# Designing a minibinder for a helical patch on a putative esterase

The surface this binder covers, on a putative esterase from Actinomycetes, is mostly helical. Proline, valine and leucine side chains form a hydrophobic patch, bordered by glutamates and arginines.

Target sequence: MVSVQAKLRMAALRASGQKRFYDNASALHHRLPRHQKPSMARPPRKIRRRVDVGQHEVNGFPCFTFRPRTEPASDLHVLHLHGGGYVEQVEKHHWTYAADLVARLGCAVTLPVYPLVPHHDHTATIPMVQAAHDGIEAERVVVSGDSAGGALALAIAQNLRAAGRPQPERLILYSPWLDVLLEDPVSELLDETDPMLGIAGLREAGRMYAEGTDPRDPLVSPIHADPAGLAPITLFIGTRDVLLPDCRRFRARARDAGTEVDYREYPGMFHNWLMQAIPEGVEAMNHVERLLRRRPVTTPSAPGRGSSPTPG

Starting binder: SEEEERQAAIKALRKWRKKKKAYKKGLDSGTSSKYSAEEIFKALARIAKRFPKYMDPDAIDILLNL

Structure prediction before any mutation:
Amino acid sequence: MVSVQAKLRMAALRASGQKRFYDNASALHHRLPRHQKPSMARPPRKIRRRVDVGQHEVNGFPCFTFRPRTEPASDLHVLHLHGGGYVEQVEKHHWTYAADLVARLGCAVTLPVYPLVPHHDHTATIPMVQAAHDGIEAERVVVSGDSAGGALALAIAQNLRAAGRPQPERLILYSPWLDVLLEDPVSELLDETDPMLGIAGLREAGRMYAEGTDPRDPLVSPIHADPAGLAPITLFIGTRDVLLPDCRRFRARARDAGTEVDYREYPGMFHNWLMQAIPEGVEAMNHVERLLRRRPVTTPSAPGRGSSPTPG
Amino acid sequence: SEEEERQAAIKALRKWRKKKKAYKKGLDSGTSSKYSAEEIFKALARIAKRFPKYMDPDAIDILLNL
């Protein structure tokens, strides 16, 4: 049952006209400067009071790491890749999400402020977030991403596999944008009920991001990636989201390839609801917290079961 | 062409969606709808037969729950 708070939030989203940014290519281009203001590229002052904020540069772009203010960070380090269709700069709710993870888990969280279209495309963005990942020195690395950031998380995992390098402990994908073309005809019908996203605007953002390559390239549109050998995946998706059909297909392909998918479909939820202060968002965050409080399974050594002493 | 087939599927699904919306309005307002539940389901089944590439069980489930 969809909560009253979620219903009110969807009504507020419709009334705000936020979907209009994604109505068509013209609307997207007209509104771009409002979504890329330089002040958005830094954590708000109130966030700095909640967490210790470090800053460094990756490929010439800002990269922020949040840590607990009063105690050392745990062995868990989350790399979070923000959404926004590759066109929107990091928003207040992304900074809040990162600070909330630090508060809940005592972990470190790195949030790259990666290059955006139209000034850059995937040829700058993917290497930047890859370098941010590669610079993390921690025992437990988790890569998470919302919307476009979910596709970036999968691009990192694909690159690691191609290089024969270790996968992160887990990918956590919030409403991931897996096909920049949004080719599934069922997504067209979901556009009528999605209070936040618009297919036409997303396709234009995707065109700019994929410029110079096939938009079906698996690094640009992970729906075309082979899921075999990627990290275990936790995937959240709502049923009022144009991205739902591709997420269902990706889950099925990943399962058939033997890749673990913890698939969390929320009936009646809209795009990226986890970032919202609603009961369903709290529930999803509680799941993420429980998941990440679990330590990786150590070498098995159950009492009374013999383990082989022979090194391999 | 594949794009022509995709556009034909979109057009068929939009037409079906209008029928389903009209049916649901009749239920919600307590008035007769032009269409029965059986006719709505049969229309979707015909689209599934015509466009099998796009109409797997997950797609059908999404559409029935819209």

Every structure and change in binding described here is a computed prediction, and none has been measured.

The binder has 66 residues, so any higher number belongs to the target. Its helix 1 lies along the target's P185, E188, L189 and E192, while helix 3 covers V186 and L190 and reaches R248. Each design is compared with the template it is made from, which is the best design so far.

## Helix 3 and the salt bridge to R248

The first design combines A59E and D61P in helix 3, where A59 grazes the target's V186 and D61 forms a salt bridge with R248. Predicted affinity falls sharply, and the binder has no reliable placement. Proline removes the charge pairing and may distort the helix, while glutamate may be awkward beside a valine, but the two effects cannot be separated.

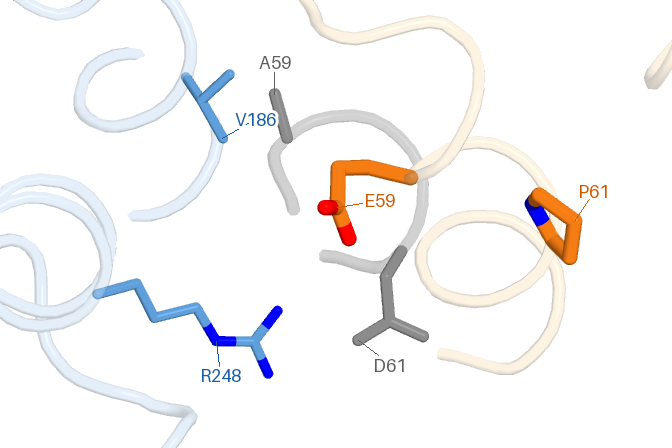
A59E and D61P laid onto the template's pose, with old side chains in gray, new ones in orange and the target's V186 and R248 in blue. Only one of the repeated predictions is pictured each time, with dashes for its possible hydrogen bonds; the discussion ignores those that don't recur across predictions.

Next come L13T and D61L. L13, on helix 1, rests against P185 and L189, and D61 pairs with R248. This design scores far below the template, with no convincing bound arrangement. Threonine offers less hydrophobic surface and leucine cannot form a salt bridge, so either loss could matter.

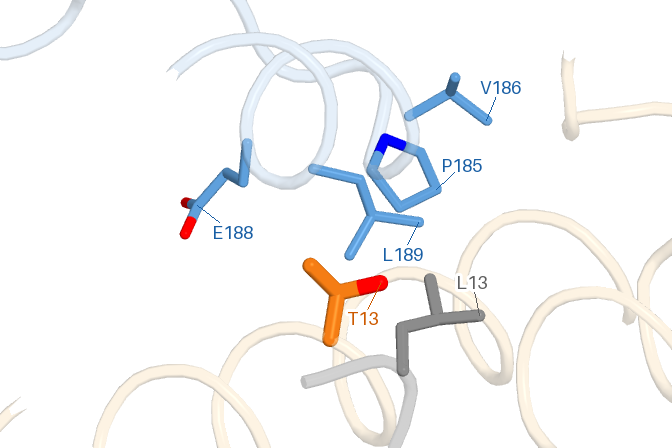
L13T beside the target's P185, V186, E188 and L189.

## Around L189 and E192

K21Y replaces a lysine that pairs with E192, and the accompanying L66M changes the binder's last residue, which touches L189 and L190. The predicted effect is strongly negative. The model cannot place this binder with confidence, so the lost salt bridge is only a plausible explanation.

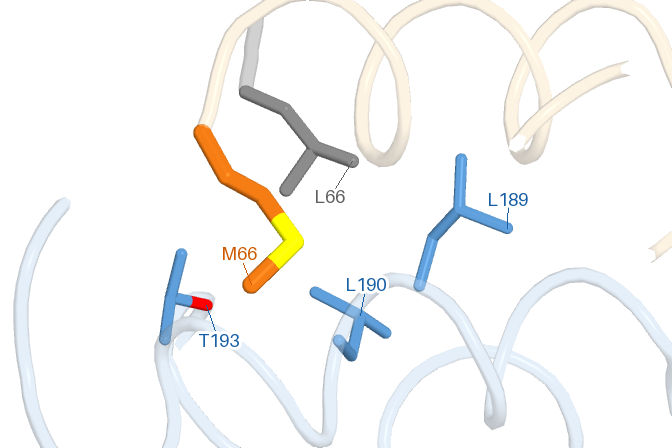
L66M laid onto the template's pose near the target's L189, L190 and T193.

R17Y, on its own, swaps an arginine lying against L189 for tyrosine. It is predicted to weaken binding greatly, leaving no dependable pose to inspect. Losing a positive charge near the target's glutamates may be costly in this sequence. The starting binder remains the template.

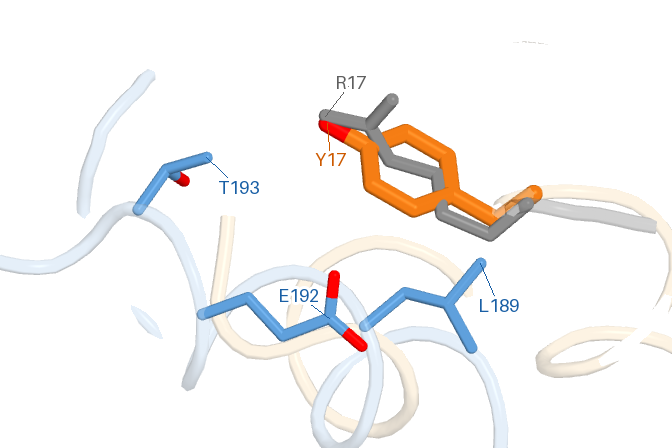
R17Y laid onto the template's pose near the target's L189, E192 and T193.

## The hydrophobic surface around P185 and V186

A9V enlarges a helix 1 alanine that sits against P185. Predicted affinity rises, and this design becomes the template. V9 keeps the contact, while the binder's L13 loses its own contact with P185. The branched valine probably covers the proline ring better than alanine's methyl group.

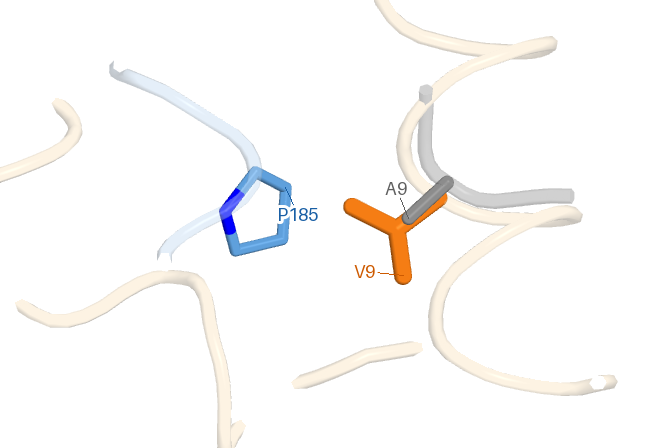
A9V next to the target's P185.

One position along, I10K puts lysine in place of an isoleucine that touches P185 and E188. The design scores far below the template, and its docking is uncertain. Although lysine could in principle pair with E188, the result suggests that a hydrophobic fit against P185 matters more.

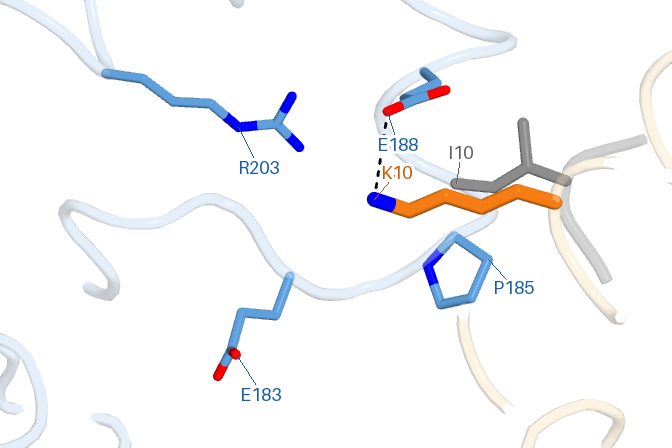
I10K with the target's E183, P185, E188 and R203.

Another design changes the same isoleucine through I10T, together with I62H and L63M. I62 nestles among V186, L190, L244, P245 and R248, while L63 contacts V186 and L189. Predicted affinity drops steeply, and no trustworthy pose emerges. Polar side chains at the hydrophobic positions 10 and 62 are likely causes, though neither mutation is tested alone.

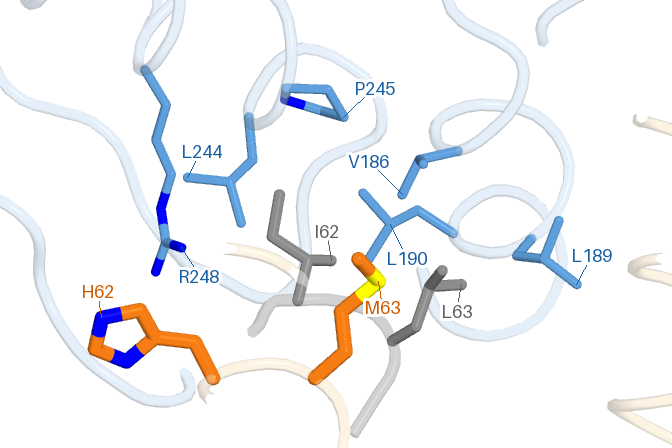
I62H and L63M laid onto the template's pose among the target's V186, L189, L190, L244, P245 and R248.

L13I and R14H alter neighbors on helix 1, where L13 touches L189 and R14 forms a salt bridge with E188. The predicted effect is negative. The binder adopts a different pose, with I13 against P185, V186 and L189 and H14 just brushing P185. The broader hydrophobic contact apparently fails to offset the lost salt bridge or the shift.

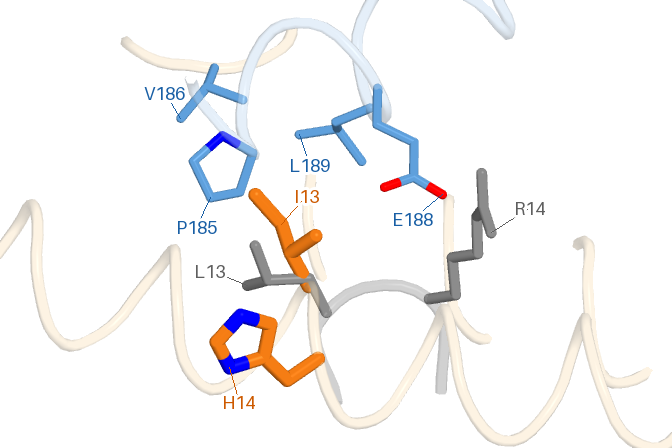
L13I and R14H with the target's P185, V186, E188 and L189.

## Side chains that meet L189 and L190

D56N changes a loop residue with no lasting target contact, and L66M returns at the position touching L189 and L190. The pair is predicted to strengthen binding, and both mutations are carried forward. N56 still makes no lasting contact and M66 keeps leucine's partners, so the contacts do not explain the gain. The result casts suspicion on K21Y in the earlier pairing, although the template has changed since then.

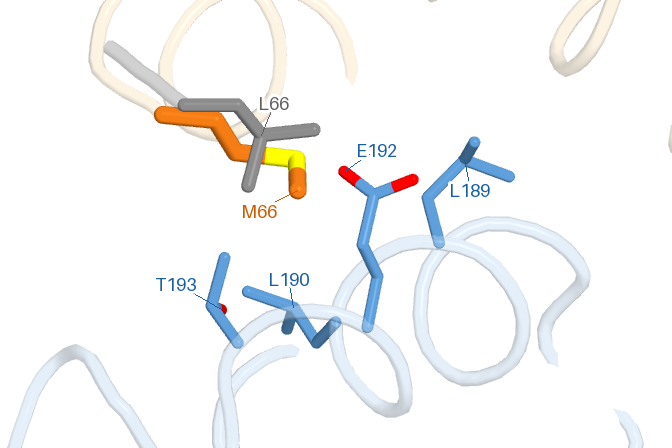
L66M beside the target's L189, L190, E192 and T193.

R17Y and L63M now appear together. In this template, R17 touches L189 and forms a salt bridge with E192, while L63 lies against V186 and L189. The design scores above the template and replaces it. Y17 rests on L189 and E192, and M63 retains leucine's contacts.

R17Y alone was strongly unfavorable in the starting binder, so its effect seems to depend on its surroundings. Flexible methionines nearby may help accommodate the ring, but no design isolates that idea.

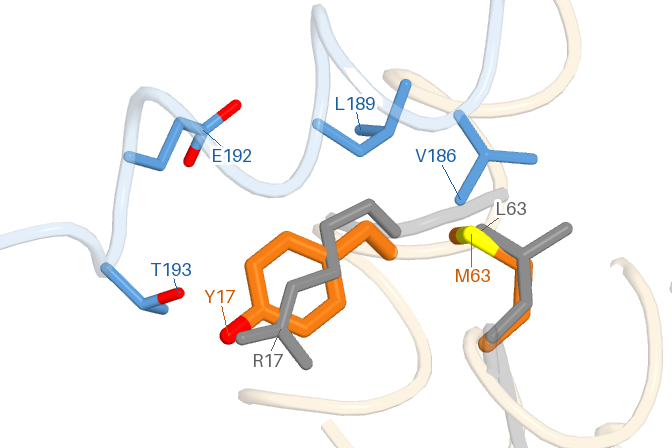
R17Y and L63M with the target's V186, L189, E192 and T193.

I10L and L13F keep both positions hydrophobic but change their shapes. I10 contacts P185 and E188, and L13 contacts L189. Predicted affinity falls. F13 spreads across P185, V186 and L189, and the binder's R6 gains a salt bridge to E188. However, L10 loses P185, M63 loses V186, and D58 loses its backbone hydrogen bond to R248. The new shapes may disturb the fit of helix 3 as well as their own.

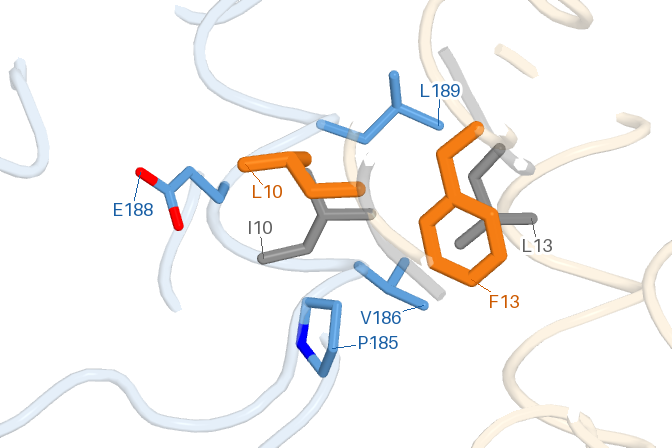
I10L and L13F against the target's P185, V186, E188 and L189.

## The edges near R248 and R203

R14T, D58H and M66D change separate parts of the interface. R14 pairs with E188 and touches L189, D58 holds R248 through a salt bridge and a backbone hydrogen bond, and M66 covers L189 and L190. The predicted effect is strongly negative, with the binder's position left unresolved. Removing charge pairs and putting aspartate against leucines could each contribute.

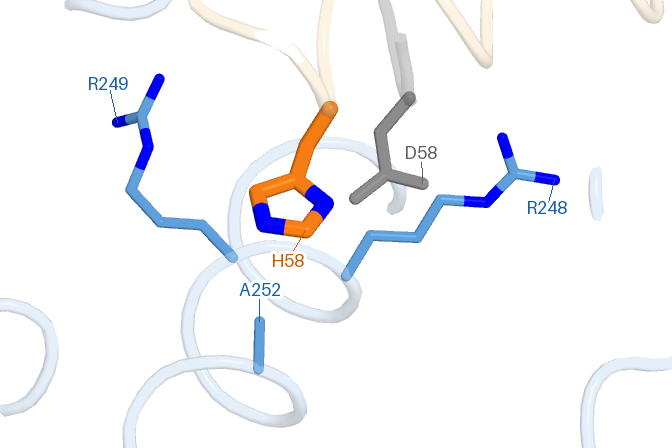
D58H near the target's R248, R249 and A252.

G26A in helix 1 and F41K in helix 2 change residues with no sustained target contact, while A59S, in the same design, changes one that skims V186. Predicted affinity rises, and all three join the template. A26 and K41 stay out of the interface, S59 still only skims V186, and L13 regains its contact with P185. Alanine may steady the helix better than glycine, but the contacts do not identify a cause.

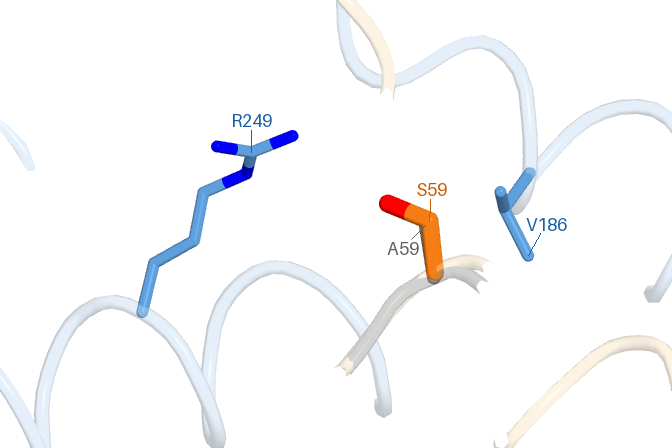
A59S with the target's V186 and R249.

R6W replaces an arginine close to the similarly charged R203, and D61Y replaces an aspartate paired with R248. Together they are predicted to weaken binding. W6 hydrogen-bonds to the backbone of E183 and touches E188, while Y61 lies against R248 without a salt bridge. That loss may outweigh any relief from charge repulsion.

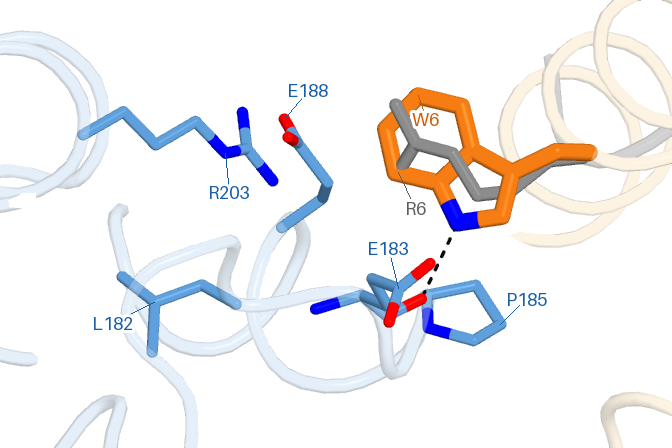
R6W among the target's L182, E183, P185, E188 and R203.

## The interface as a whole

The best design carries A9V, R17Y, G26A, F41K, D56N, A59S, L63M and L66M. It scores far above the starting binder, and its interface is predicted with confidence.

Final sequence: SEEEERQAVIKALRKWYKKKKAYKKALDSGTSSKYSAEEIKKALARIAKRFPKYMNPDSIDIMLNM

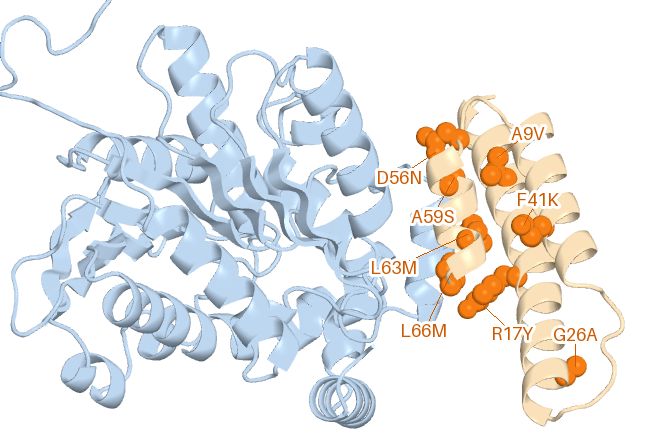
The final complex, with the target in pale blue, the binder in pale orange and side chains that differ from the start as orange spheres.

The predictions favor a closely fitted hydrophobic center. On helix 1, V9, I10 and L13 cover the target's P185, helped by Y54 from a loop. Valine at position 9 is the only gain traced to a single mutation. I62 sits between the target's helices, while M63 and M66 together cover V186, L189 and L190. Tyrosine at position 17 can lie against L189 and E192, though apparently only in a suitable background.

Around that center, the predictions favor complementary charges: R14 and K21 opposite the target's E188 and E192, and D58 and D61 opposite R248, with D58 also reaching R251. Every design that replaces one of these binder residues scores lower, although each also carries other mutations.

The changes to avoid, by these predictions, are lysine at position 10 and, less certainly, polar or charged side chains at positions 13, 62 and 66, proline within helix 3, and trading those salt bridges for extra bulk.